# Mutations in a minibinder against 5'-methylthioadenosine phosphorylase

The target is 5'-methylthioadenosine phosphorylase from Chloroflexota.

Target sequence: MICIFGGTAAYHLTAEDFGVAESLLALETPHGVAAPFLRLRDALFTSRHGANELARSAAFVNHRANLWAARAHGASAILSWNGVGAISARLRVGDQLVPHDLLDFTRGRALPRQALPEMRAPFWEVGRRVLLSAAPRAWEQGVYACGEGPRLETPAEINAFEKMGADMVGMTLVPEVFLAADFGLPYAALCIVTNLAAGRSTRESGRRFGVEVGREGLTACRRAAALMQS

Starting binder: MSEKARHLFEVFLGYLTDEEVDKALEMSEEEAKKFVEKKFDEMHKKSVLFQMAVSPNKEKAKENHVELFLKYKRNGNRLPW

All structures and binding outcomes here are computed predictions, with no experimental measurements behind them.

## Round 1: Val11His + Leu49Met

Binder Val11, in helix 1, rests against target Tyr11 and hydrogen-bonds through its backbone to target His12. Binder Leu49, in helix 4, contacts target Ala10 and Tyr11. If these mutations go ahead, the starting design is predicted to remain much the better binder. The variant cannot be placed reliably on the target. Histidine may be too large and polar for the valine's site, although either mutation could be responsible.

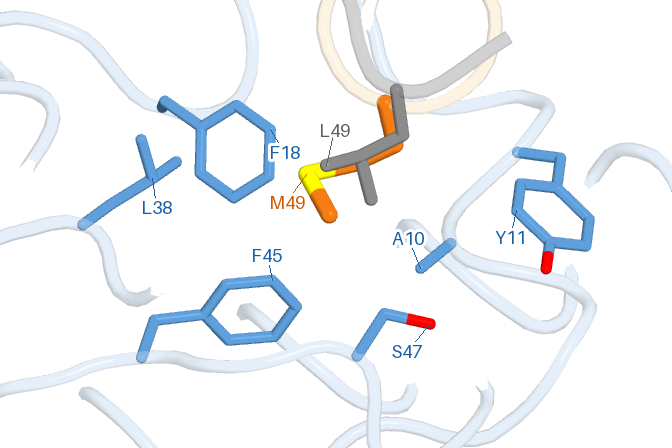
Leu49Met near target Ala10, Tyr11 and Phe18, with the old side chain gray, the new one orange and target residues blue. Only one of the repeated predictions is pictured each time, with dashes for its possible hydrogen bonds; the description keeps to bonds found in a majority of the models.

## Round 2: Arg6Ile + Gly14Met

In binder helix 1, Arg6 grazes target Pro150, and Gly14 brushes target His12, Phe209 and Gly210. The variant roughly keeps its predicted affinity and is not adopted. Ile6 makes no lasting contact, while Met14 lies against target His12 and forms a backbone hydrogen bond with target Gly210. Binder His7 loses its hydrogen bond to target Tyr11, possibly offsetting these additions.

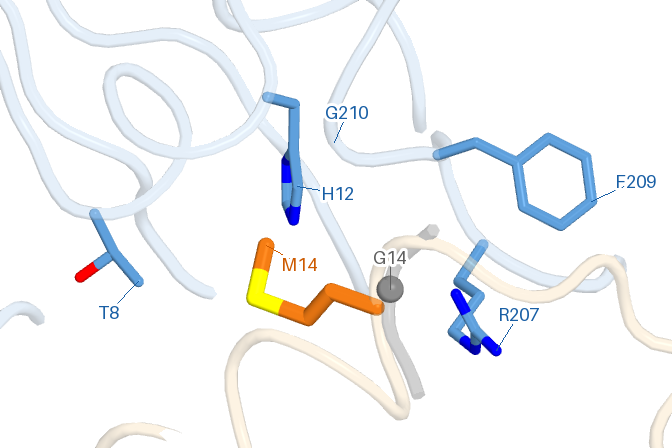
Gly14Met near target His12, Phe209 and Gly210.

## Round 3: Val11Asn + Gly14Phe

Binder Val11 sits against target Tyr11, and both it and Gly14 adjoin target His12. Following these mutations, predicted binding is reduced, and the starting design stays. The modelled placement is too uncertain to interpret. Polar asparagine may be a poor partner for the tyrosine ring, or phenylalanine may crowd the site.

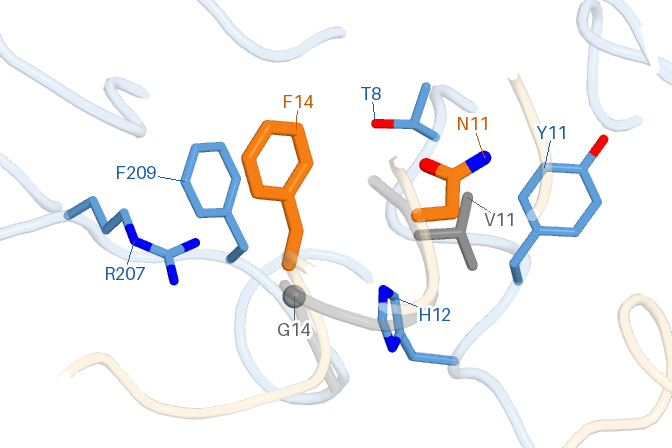
Val11Asn + Gly14Phe near target Tyr11, His12 and Phe209.

## Round 4: Val48Tyr + Leu49Trp

In binder helix 4, Val48 contacts target Ala15, and Leu49 contacts target Ala10 and Tyr11. These mutations are predicted to make the design bind worse and are dropped. Tyr48 leaves target Ala15 for Leu38 and a hydrogen bond to Ser23. Trp49 spreads across target residues including Tyr11, Phe18, Leu38 and Phe45. Broader contact brings no benefit, perhaps because the large rings disturb the seating of the helix.

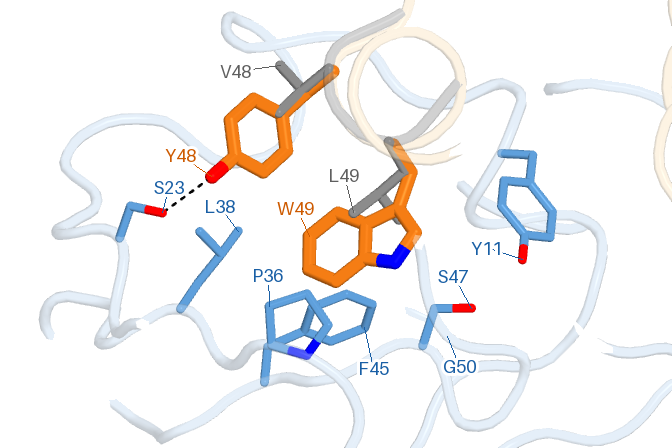
Val48Tyr + Leu49Trp near target Tyr11, Ser23, Leu38 and Phe45.

## Round 5: Pro56Lys

Pro56 lies in a binder loop and has no stable target contact. If Pro56Lys goes ahead, the starting design is predicted to be outperformed, so the variant becomes the best design so far. Lys56 lies along target Glu53 and forms a salt bridge with it, although binder His7 loses its hydrogen bond to target Tyr11. A long, positive side chain plausibly suits this acidic neighbour, and removing proline may also relax the loop.

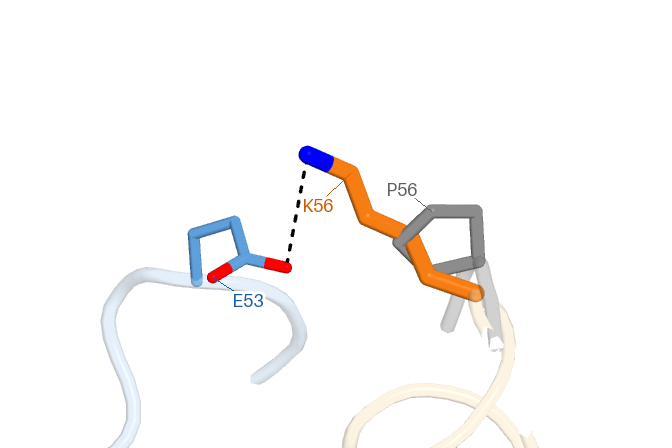
Pro56Lys beside target Glu53.

## Round 6: Glu19Gln + Val48Gln

Binder Glu19, in helix 2, has no lasting target contact. Binder Val48 now touches target Ala15 and Phe18 and shares a backbone hydrogen bond with target Leu13. The variant loses much of its predicted affinity and is discarded. Gln19 remains unengaged, Gln48 trades the valine's contacts for a hydrogen bond to target Ser23, and binder Lys56 loses its salt bridge. Lost nonpolar packing at position 48 is a plausible cause.

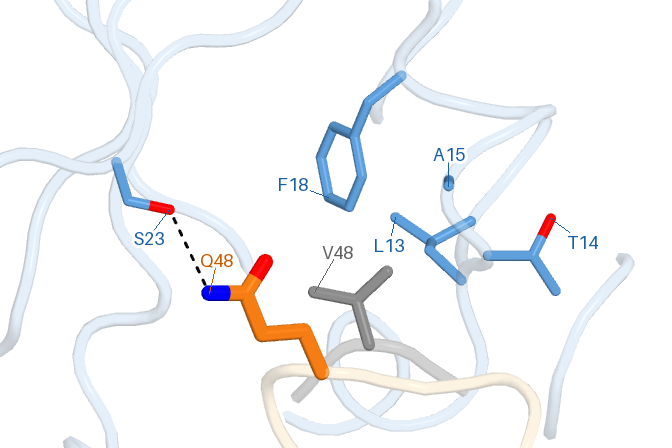
Val48Gln near target Ala15, Phe18 and Ser23.

## Round 7: Glu3Lys + Lys4Thr

In binder helix 1, Glu3 hydrogen-bonds to target Ser57 and touches Phe60, while binder Lys4 bonds to the backbone of target Asn52 and touches Ala55. Following these mutations, predicted binding is greatly reduced, and neither is kept. Lys3 retains only target Phe60, while Thr4 hydrogen-bonds to the target backbone from Glu53 to Ala55. Losing the Ser57 bond, reversing a charge or shortening residue 4 could each contribute.

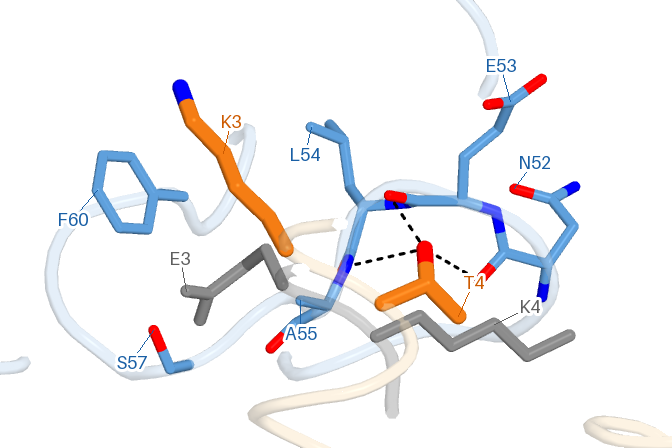
Glu3Lys + Lys4Thr near target Asn52, Glu53, Ser57 and Phe60.

## Round 8: Gly14Ser + Asp18Gln

Binder Gly14 skims target His12, Arg207, Gly210 and Val211, and binder Asp18, in helix 2, just reaches Arg207. These mutations make little difference to predicted binding and are not retained. Ser14 hydrogen-bonds to target His12 and touches Phe209, whereas Gln18 disengages. Binder His7 switches its hydrogen bond from target Arg56 to Tyr11, and contacts form with target Ala51. The contacts do not explain the lack of gain.

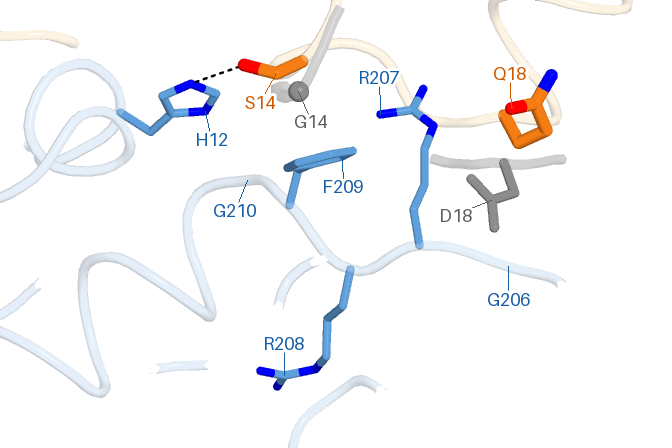
Gly14Ser + Asp18Gln near target His12, Arg207 and Phe209.

## Round 9: Val48Pro

Binder Val48 engages target Leu13, Ala15 and Phe18. If Val48Pro goes ahead, the best design so far is expected to be roughly matched, so it stays unchanged. Pro48 sits against target Thr14 and Ala15, and this compact packing may compensate for the lost Leu13 hydrogen bond. Binder Lys56 also loses its salt bridge, suggesting that the bridge is dispensable.

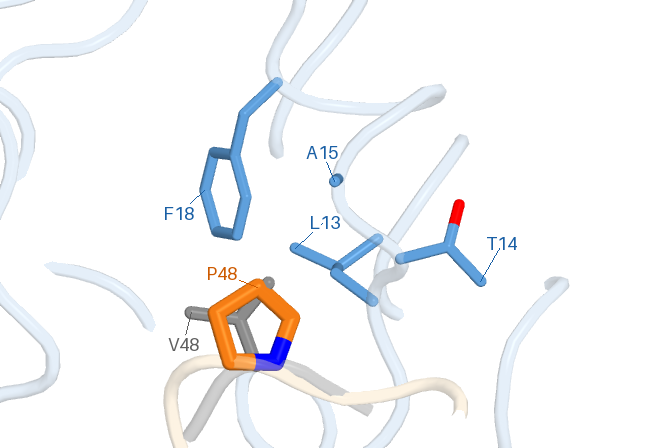
Val48Pro near target Leu13, Thr14, Ala15 and Phe18.

## Round 10: Leu13Phe + Tyr15Phe

In binder helix 1, Leu13 grazes target Arg207 and Tyr15 leans on target His12. The variant loses predicted affinity sharply and is set aside. No dependable binding arrangement emerges, so added bulk at position 13 cannot be separated from loss of the hydroxyl at position 15.

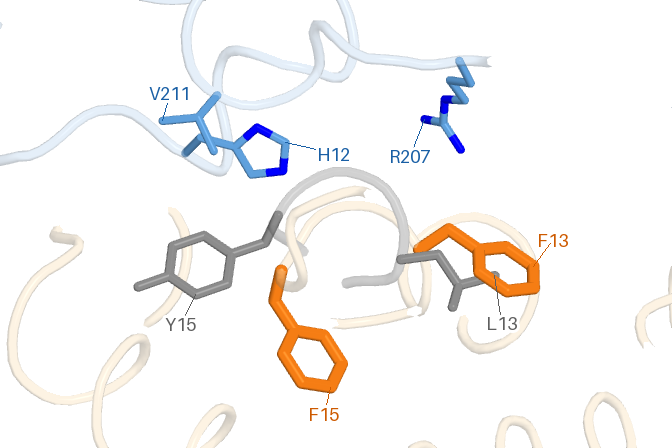
Leu13Phe + Tyr15Phe, overlaid on the earlier design's pose, near target His12, Arg207 and Val211.

## Round 11: His7Ala

Binder His7, in helix 1, nestles among target Tyr11, His49, Ala55, Arg56 and Ser57, hydrogen-bonding to the Arg56 backbone. Following His7Ala, predicted binding is greatly reduced, and histidine stays. Ala7 makes no persistent contact, and binder Lys4 parts from target Ala55. A methyl group probably leaves this pocket unfilled.

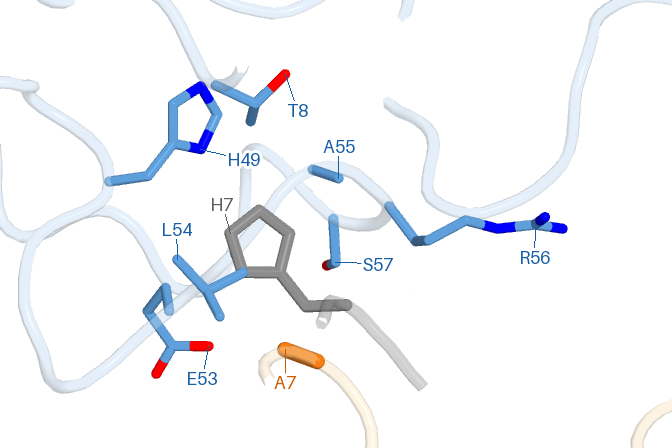
His7Ala near target His49, Ala55, Arg56 and Ser57.

## Round 12: His7Phe + Val48Pro

Binder His7 occupies the pocket beside target Tyr11 and His49, while binder Val48 contacts target Leu13, Ala15 and Phe18. Together the mutations are predicted to make the design bind better, and both are carried forward. Phe7 gives up the hydrogen bond but keeps the histidine's neighbours and adds target Thr8. Pro48 again meets target Thr14 and Ala15. Because Val48Pro alone is neutral, the gain probably comes from Phe7, whose larger, nonpolar ring may fill the pocket more fully.

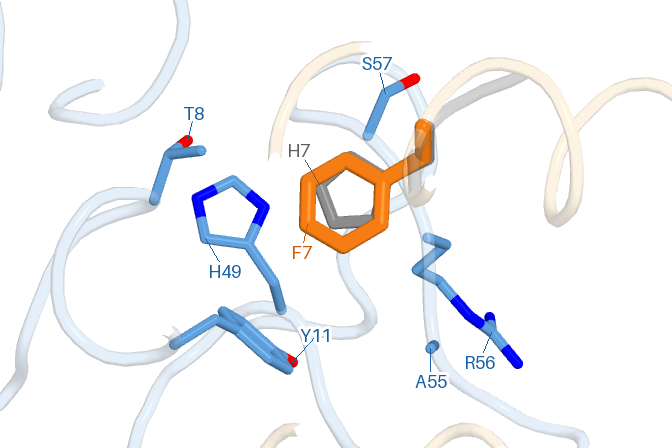
His7Phe among target Thr8, Tyr11, His49 and Arg56.

## Round 13: Lys4Leu + Lys46Ile

Binder Lys4 now forms a salt bridge with target Glu53 and hydrogen-bonds to the Asn52 backbone. Binder Lys46, in helix 3, brushes target Leu13, Thr14 and Ala15. If these mutations go ahead, the best design so far is predicted to remain the better binder, so it stands. Leu4 touches target Asn52, Glu53 and Ala55, and Ile46 meets target Thr14. Nonpolar contact seemingly cannot replace the polar bonds of Lys4, though Ile46 may contribute.

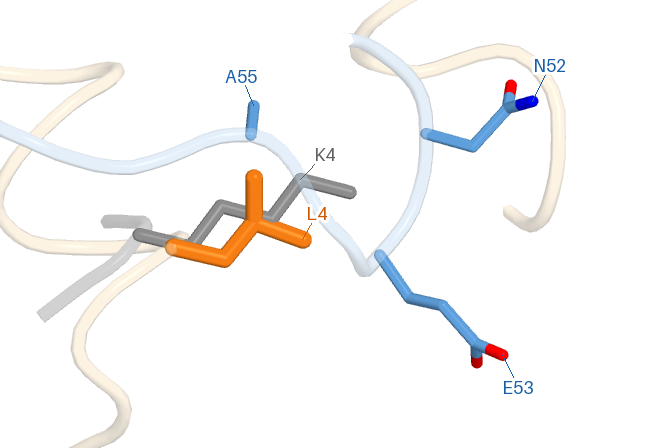
Lys4Leu near target Asn52, Glu53 and Ala55.

## Round 14: Val11Tyr + Met43Thr

Binder Val11 still engages target Tyr11 and His12, and binder Met43, in helix 3, lightly touches that histidine. The variant suffers a large loss of predicted affinity and is dropped. Its position on the target is uncertain. Tyrosine may not fit the valine's space, but an effect of Thr43 cannot be excluded.

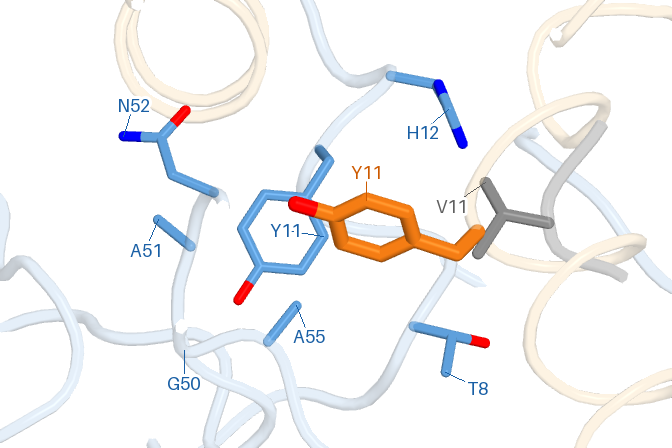
Val11Tyr near target Thr8, Tyr11 and His12.

## Round 15: Val11Leu + Phe50Val

Binder Val11 presses against target Tyr11, which Phe50 in binder helix 4 only grazes. Following these mutations, predicted binding is strongly reduced, and neither is adopted. Leu11 preserves the valine's contacts and adds target Thr8, while Val50 settles against target Tyr11. These contacts do not explain the loss. Every variant replacing Val11 fares worse, hinting that its small, branched shape matters, though each carries another mutation.

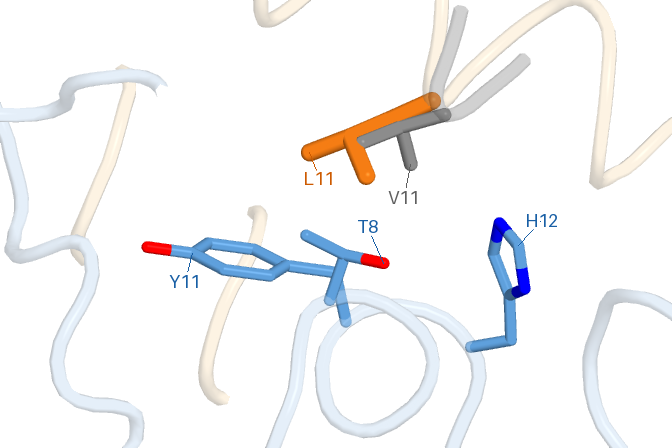
Val11Leu near target Thr8, Tyr11 and His12.

## Round 16: Phe50Leu + Arg74Glu

Binder Phe50 has marginal contact with target Tyr11, and Arg74, in binder helix 5, has no stable target partner. These mutations are predicted to make the design bind better, and both are kept. Neither new residue engages the target more than its predecessor. Elsewhere, binder Leu8 gains contact with target Tyr11, while binder Met52 releases target Pro36 and Asn52. The benefit may be indirect, through repacking or altered charge, and cannot be assigned to either mutation.

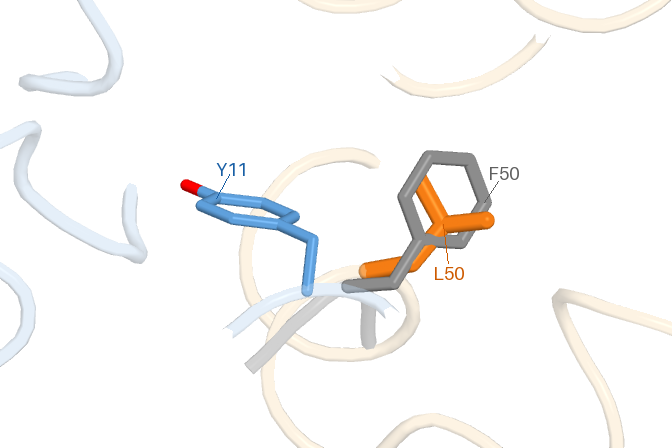
Phe50Leu beside target Tyr11.

## Final design: His7Phe + Val48Pro + Phe50Leu + Pro56Lys + Arg74Glu

The best design overall comes from round 16. It has a confidently modelled interface and is predicted to bind far better than the start.

Final sequence: MSEKARFLFEVFLGYLTDEEVDKALEMSEEEAKKFVEKKFDEMHKKSPLLQMAVSKNKEKAKENHVELFLKYKENGNRLPW

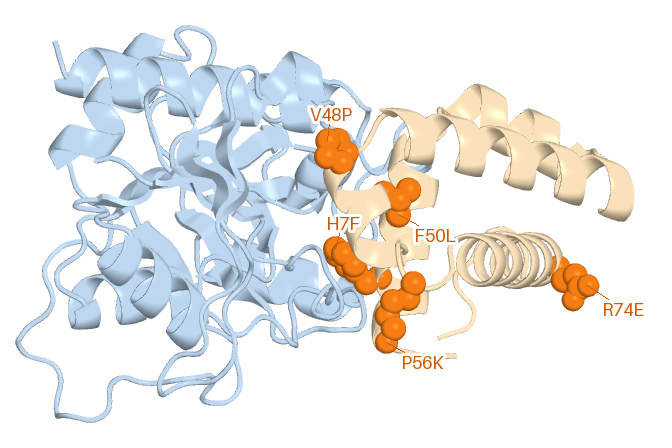
The final complex, with the target pale blue, the binder pale orange and side chains that differ from the start as orange spheres.

The predictions favor a nonpolar core around target Tyr11, with phenylalanine at binder position 7, valine at 11 and leucines at 8 and 49. Beside it, binder Tyr15 covers target His12, and binder Ser47 hydrogen-bonds to the target Tyr11 backbone. Compact proline or valine at position 48 suits target Ala15. Along the target loop from Asn52 to Phe60, they favor charged binder residues: Glu3 toward target Ser57, and Lys4 and Lys56 toward target Glu53.

The clearest change to avoid is shrinking binder residue 7 to alanine. Paired mutations also argue, less directly, against replacing Val11, placing bulky or polar residues at 48, and removing or reversing the charges at 3 and 4.